Client: Which surface of the target, PsbQ-like protein 3 from asterid chloroplasts, does my 78-residue minibinder cover?

Consultant: An exposed strand, the neighbouring helices and part of a proline-rich loop. All structures and binding outcomes here are computed, not measured.

Client: The target sequence is: MAAAPSLLQKLNPPPLHPPANPHPTTATIAAATTTTRRSSLIKLTASASALFLFTEPATAFDFRMTVPDQTVEEAESGIQPHAQRLVGVKDLLMAESWKEAQKVLRKSSSLLKQDMYTIIQAKPAEERGRLRKLYSELFNGVTKLDYAARDEDRIRVWECYDRVVSSLHHILSTL

The starting binder, our first incumbent, is: RYREVEFTFDEDEFDIAFEFYYYFYYYYRYYDDEDDLYDFYRRLYRYYEKEIEDLPEDSREKLRDFFDNVYIAFFLDR

This is the structural model for those sequences.
């Protein structure tokens, strides 16, 4: 079972029923990843309609995924209201409504993530590197705020919130 | 309304992209708690961000782009 737990868990195909442990650790993820890299042709489908195809011997591999579509105009129109919802999570943090704060945070940031991704992809190639760095800083900050709220950490949530707002203003001024 | 996103990977990039998608999709199929799915996505992201540290910047940027599209596909479509 646990001879190098990494390798054993990774070699096992996904079961047809739920796994016994729904909360894998970093060690479990490492276990899952070390042996799959020699895989043969595997076809996967999801709500996103992902398809992995390759054949031996392969030097390049194509992956296609279906995502919700958005025009640049739609993304630009969404920026302000979605950013305002994100900033407005402050009221829920002040009320210590941690679960509601997480719900609003995740919804508003998901919509904003789509908006910013769409706008950045439409930018000239030389601008995208800087914009992606700001984008990553913002949404990594959102993740940290989400975990601070999940942990009910009254001090860390405000540190994380301030960083999110600062990162948000930075990318908005650069878009 | 939906669009298709396509990535072309070399072997090292593909191994990482496949593993990321495989383990997230597997977890997604069997668990319906959004908090757990979000946490698992973040754990995968952190793990693979370290795994790609030694790849060229172009490869790292492409894989981060791929991870972002996995997020968009699964968390906006729920």
């Amino acid at each position: 079972m646990a001879a190098a737990p990494s390798l054993l868990q990774k070699l096992n195909p996904p079961p047809l029923h739920p796994p016994a442990n729904p909360h894998p650790t970093t060690a479990t993820i490492a276990a899952a990843t070390t042996t799959t890299r020699r895989s043969s042709l595997i076809k996967l489908t999801a709500s996103a309609s992902a398809l992995f195809l390759f054949t031996e011997p392969a030097t390049a591999f194509d992956f296609r995924m279906t995502v919700p579509d958005q025009t640049v105009e739609e993304a630009e129109s969404g920026i302000q209201p979605h950013a305002q919802r994100l900033v407005g999570v402050k009221d829920l943090l002040m009320a210590e409504s941690w679960k509601e704060a997480q719900k609003v945070l995740r919804k508003s940031s998901s919509l904003l993530k789509q908006d910013m991704y769409t706008i950045i992809q439409a930018k000239p190639a030389e601008e995208r590197g800087r914009l992606r760095k700001l984008y990553s800083e913002l949404f990594n900050g959102v993740t940290k705020l989400d975990y601070a709220a999940r942990d009910e950490d009254r001090i860390r949530v405000w540190e994380c919130y301030d960083r999110v707002v600062s990162s948000l203003h930075h990318i908005l001024s650069t878009l | 309304r939906y669009r298709e996103v396509e990535f072309t990977f070399d072997e090292d990039e593909f191994d990482i992209a496949f593993e990321f998608y495989y383990y997230f999709y597997y977890y997604y199929r069997y668990y319906d708690d959004e908090d757990d799915l979000y946490d698992f996505y973040r754990r995968l992201y952190r793990y693979y961000e370290k795994e790609i540290e030694d790849l060229p910047e172009d490869s790292r940027e492409k894989l981060r782009d791929f991870f972002d599209n996995v997020y968009i596909a699964f968390f906006l479509d729920r």

Will the target be bound less tightly after p.Tyr30Asn?

Consultant: No, about equally tightly in the prediction, so the incumbent stays. In the binder's first helix, Tyr30 rests on target Pro18 and Pro19, while asparagine only grazes target His17. That ring packing seems dispensable.

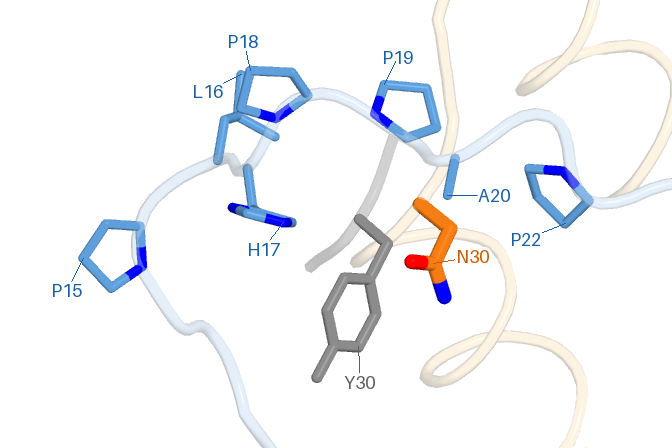
p.Tyr30Asn near target His17, Pro18 and Pro19, with the old side chain gray, the new one orange and target residues blue. These views use one predicted model apiece and draw its polar contacts as dashes; the text follows the consensus of the predictions, so the two can differ.

Client: Is p.Phe66Val enhancing, neutral or detrimental for affinity?

Consultant: Enhancing, as modelled, and this mutant becomes the incumbent. In the third helix, phenylalanine touches target Phe63 and Met65; valine keeps only Phe63. The binder shifts, and its Phe14 and Ala17 reach that same target ring, so the smaller side chain may allow closer seating.

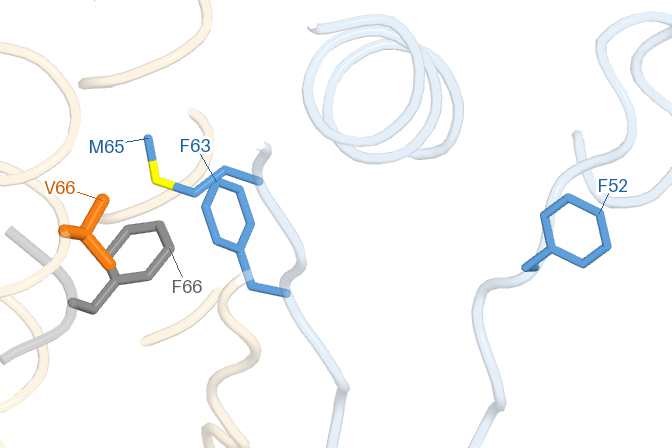
p.Phe66Val beside target Phe63 and Met65.

Client: I only have budget for improvements. Does p.Glu6Arg qualify?

Consultant: It doesn't; predicted binding is flat. This strand glutamate lies near target Asp62, a like charge. Arginine forms a salt bridge there but sits close to target Arg64, perhaps trading one repulsion for another.

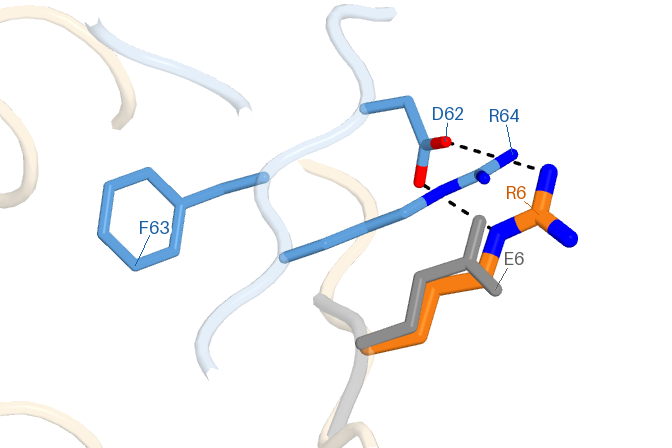
p.Glu6Arg beside target Asp62 and Arg64.

Client: Should p.Tyr2His bind worse than the incumbent?

Consultant: Yes, far worse in the model. Tyr2, on the binder's strand, lies against target Thr66, Val67 and Pro68. Histidine misses the proline and the pose moves, suggesting that the larger ring helps anchor this end.

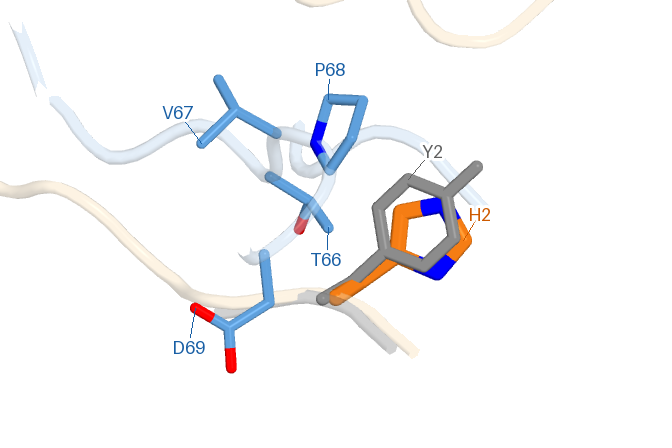
p.Tyr2His beside target Thr66, Val67 and Pro68.

Client: Does p.Tyr71His loosen the hold on the target?

Consultant: Yes, it is predicted to loosen greatly. Both third-helix rings hydrogen-bond to the backbone of target Arg106 and touch Ser109, Ser110 and Lys113; histidine even adds a bond to Lys113. Local contacts don't explain the loss, though the binder shifts and sheds contacts with the target strand.

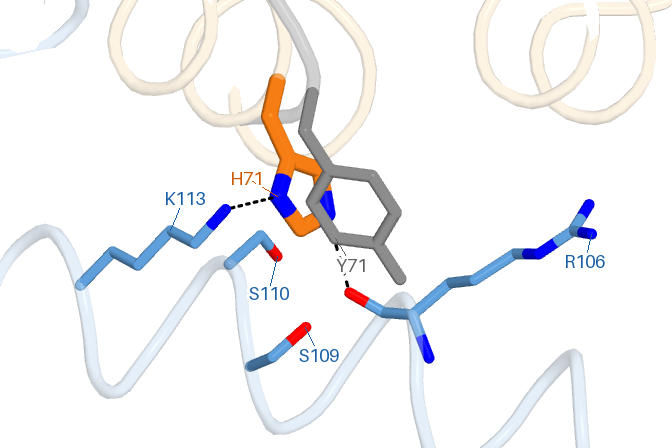
p.Tyr71His among target Arg106, Ser109, Ser110 and Lys113.

Client: How would you classify p.Phe75Met?

Consultant: Detrimental, by prediction. This third-helix phenylalanine only brushes target Ser110, and methionine has no steady partner. Binder Tyr71 loses its hydrogen bond to the target as the pose moves, so the ring may help indirectly.

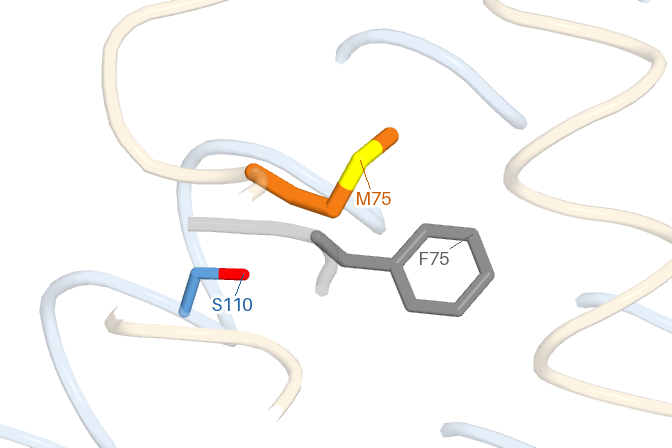
p.Phe75Met near target Ser110.

Client: Does p.Tyr25Arg earn a place in my budget?

Consultant: It does; predicted binding goes up, making this the incumbent, with Val66 retained. Neither residue at this first-helix position steadily touches the target. The pose adjusts, bringing binder Tyr23 onto target Pro19 and binder Val70 onto target Met65, so the benefit is presumably indirect.

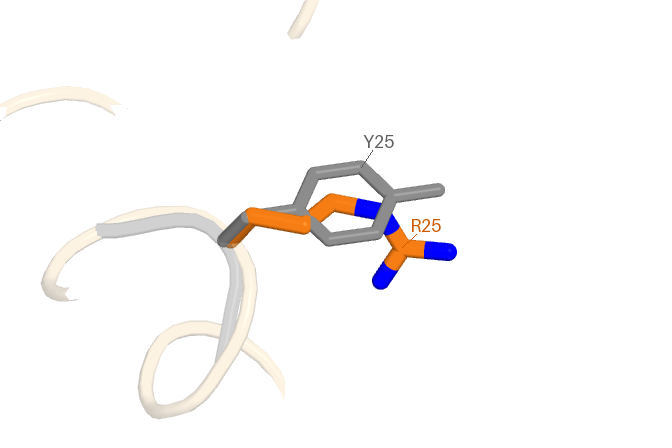
p.Tyr25Arg, with no target residue close enough to draw.

Client: We are deciding what to keep. Should p.Tyr38Met bind worse?

Consultant: Yes, it is expected to be much worse. From the second helix, Tyr38 packs against target Arg106 and Asp146; methionine keeps only Arg106. Salt bridges to target Lys99 and Arg132 also vanish. A broad, rigid ring may brace this region better than a flexible chain.

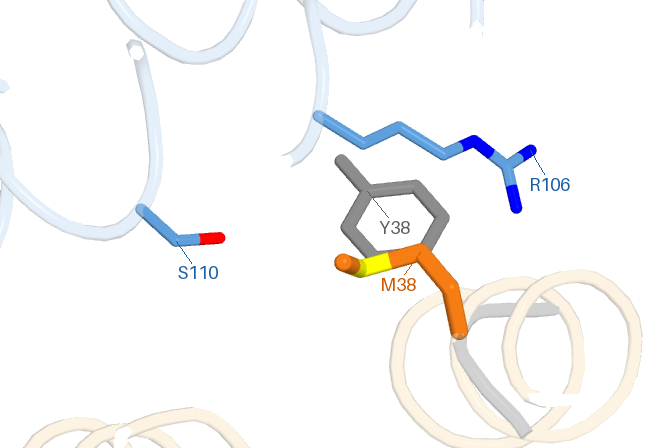
p.Tyr38Met near target Arg106 and Ser110.

Client: Will binding be less tight after p.Phe9Leu?

Consultant: Yes, far less tight, as computed. Both strand residues pair with the backbone of target Phe61 and touch Phe63. The pose shifts, and aromatic shape may matter, but the retained contacts leave the cause unclear.

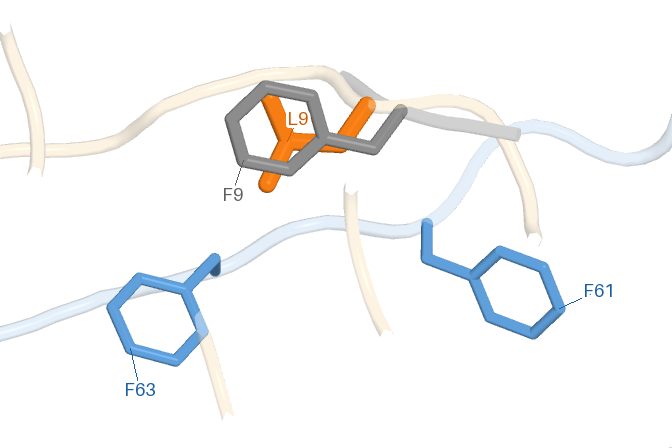
p.Phe9Leu beside target Phe61 and Phe63.

Client: Which class does p.Ile72Ser fall into?

Consultant: Strongly detrimental in the prediction. Ile72, in the third helix, packs against target Lys113 and Gln114, whereas serine merely skims Pro68 and Ser110. Neighbouring binder Tyr71 loses packing too. Serine is probably too small and polar to cover those long target side chains.

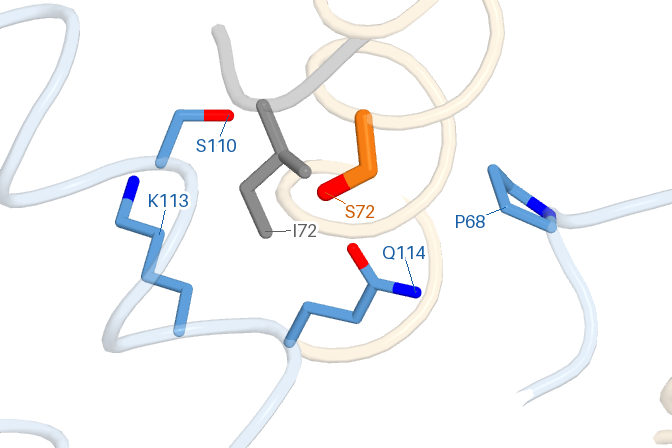
p.Ile72Ser among target Pro68, Ser110, Lys113 and Gln114.

Client: Does p.Phe14Glu qualify as an improvement?

Consultant: It doesn't; modelled binding drops sharply. In the first helix, Phe14 spans target Phe61, Asp62 and Phe63, but glutamate reaches only Phe61. A negative charge likely suits neither the two rings nor the aspartate.

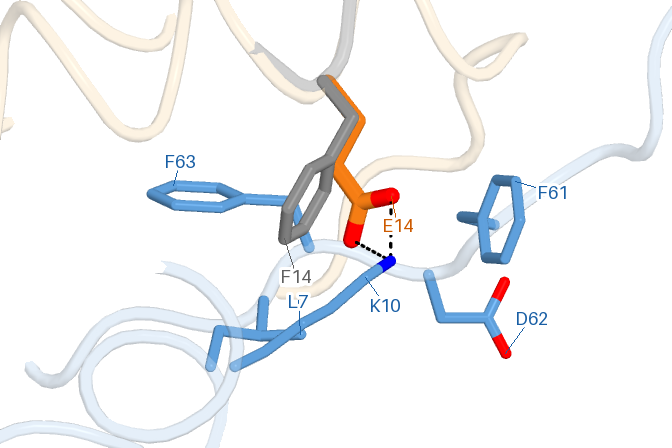
p.Phe14Glu beside target Phe61, Asp62 and Phe63.

Client: Should p.Arg43His fall behind the incumbent?

Consultant: No, it should bind about the same, so the incumbent stands. This second-helix arginine has no steady target partner. Histidine picks up target Leu16, but that loop contact apparently adds little.

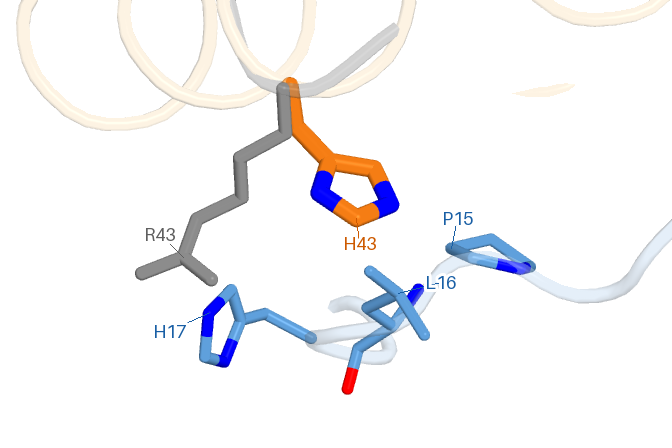
p.Arg43His near target Pro15, Leu16 and His17.

Client: Is the target held less tightly with p.Arg1His?

Consultant: Yes, less tightly in the model. The binder's terminal arginine forms salt bridges with target Asp69 and Glu74. Histidine, shorter and mostly uncharged, keeps only the backbone hydrogen bond to Asp69, so lost charge pairing is the likely cost.

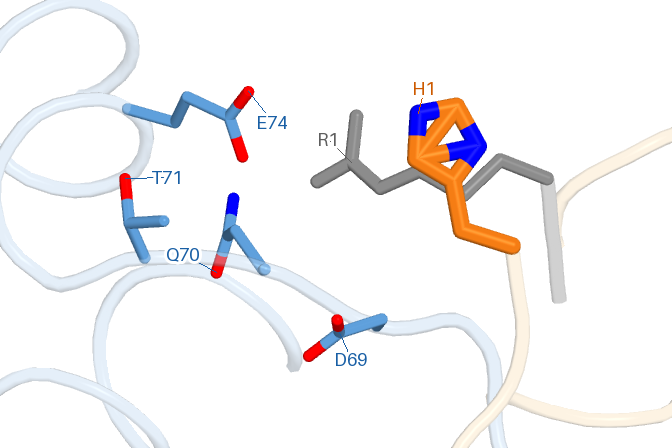
p.Arg1His near target Asp69 and Glu74.

Client: Enhancing, neutral or detrimental: p.Phe40Leu?

Consultant: Detrimental, as computed. In the incumbent, this second-helix position has no lasting target contact, and leucine makes none either. The pose moves, but the contacts don't account for the decline.

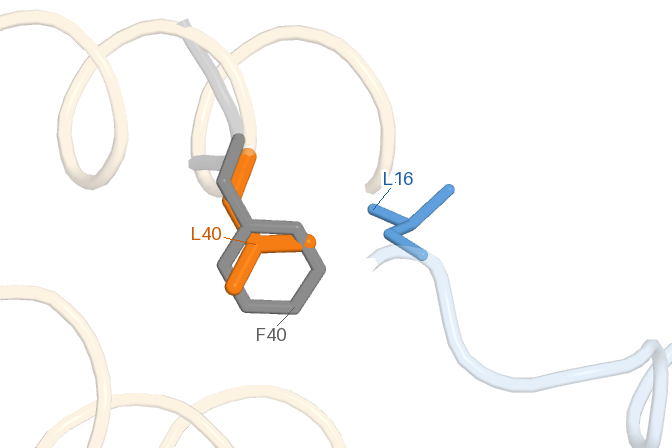
p.Phe40Leu near target Leu16.

Client: Is p.Asp35Gln an improvement worth paying for?

Consultant: It isn't; predicted binding falls steeply. Asp35, in the second helix, forms salt bridges with target Lys99 and Arg106. Neutral glutamine hydrogen-bonds to target Gln102 and still touches Arg106, which seems a poor exchange for balancing two positive charges.

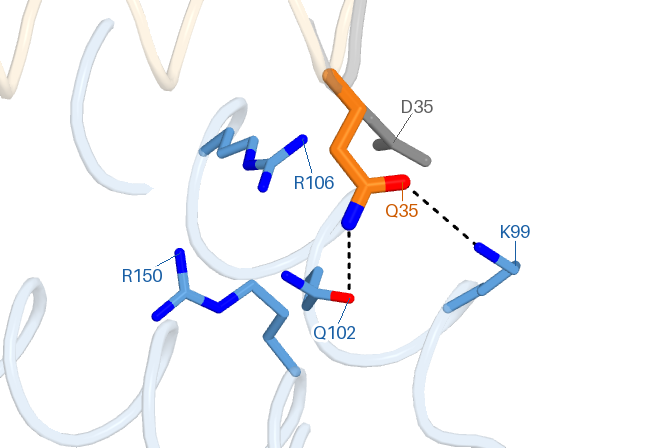
p.Asp35Gln among target Lys99, Gln102 and Arg106.

Client: Would you expect p.Tyr21Arg to bind worse than the incumbent?

Consultant: Yes, far worse by prediction. Tyr21, in the first helix, covers target Phe63 and Met65. Arginine keeps Phe63 and bonds to the backbone of target Arg64, but loses Met65 as the binder moves. This greasy patch probably prefers a ring to a charge.

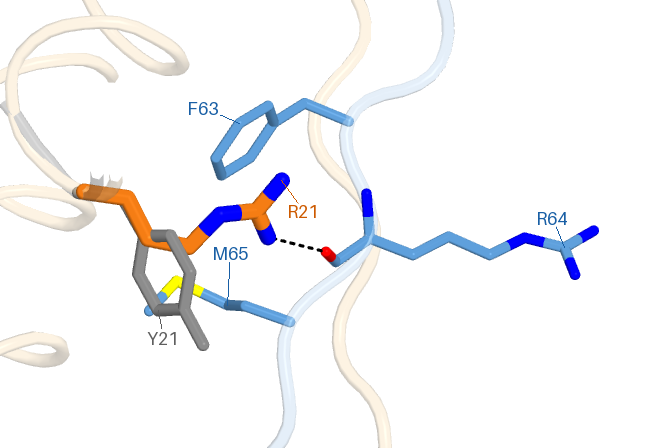
p.Tyr21Arg beside target Phe63, Arg64 and Met65.

Client: Will p.Asn69Phe weaken binding?

Consultant: No, the modelled strength is about equal, and the incumbent remains. Both third-helix residues touch target Met65, Val67 and Tyr117. The site evidently accommodates a hydrophobic ring without rewarding it.

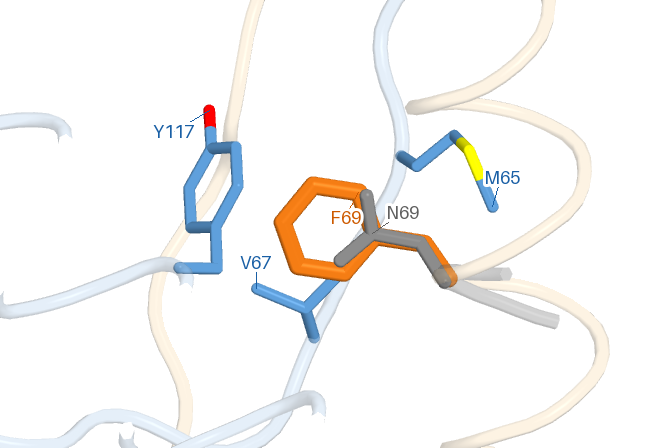
p.Asn69Phe among target Met65, Val67 and Tyr117.

Client: How do you classify p.Tyr31Phe?

Consultant: Detrimental in the model. Neither ring, in the loop after the first helix, holds a steady target contact. Binder Tyr23 swaps target Pro19 for Leu16, but why removing the hydroxyl matters is unclear.

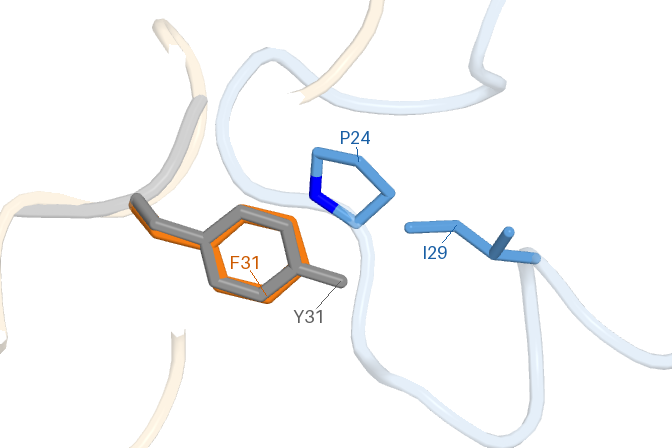
p.Tyr31Phe near target Pro24 and Ile29.

Client: Which design comes out best overall?

Consultant: The p.Tyr25Arg/p.Phe66Val mutant, which is predicted to bind far better than the start, with a confidently modelled interface.

Its sequence is: RYREVEFTFDEDEFDIAFEFYYYFRYYYRYYDDEDDLYDFYRRLYRYYEKEIEDLPEDSREKLRDVFDNVYIAFFLDR

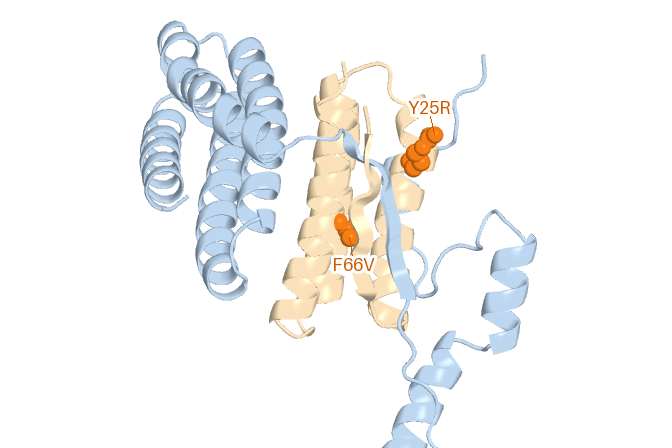
The final complex, with the target pale blue, the binder pale orange and the side chains of p.Tyr25Arg/p.Phe66Val as orange spheres.

Client: What does this target want from a binder?

Consultant: The predictions favor a binder strand paired with the target's backbone from Phe61 to Asp69, with aromatic binder residues Tyr2, Phe9, Phe14 and Tyr21 covering the target's Pro68, Phe61, Phe63 and Met65. Against the target helices, they favor binder Tyr38, Tyr71 and the hydrophobic bulk of Ile72. Charges do best paired: binder Arg1 with target Asp69 and Glu74, and binder Asp35 with target Lys99 and Arg106.

They also prefer compact valine to phenylalanine at binder position 66, and arginine to tyrosine at 25, while positions 6, 30, 43 and 69 tolerate the changes tried. They argue against shrinking the anchoring side chains, neutralizing those paired charges, putting charge on the target's hydrophobic strand patch, or assuming that binder residues with little target contact, such as Tyr31, Phe40 and Phe75, are free to change.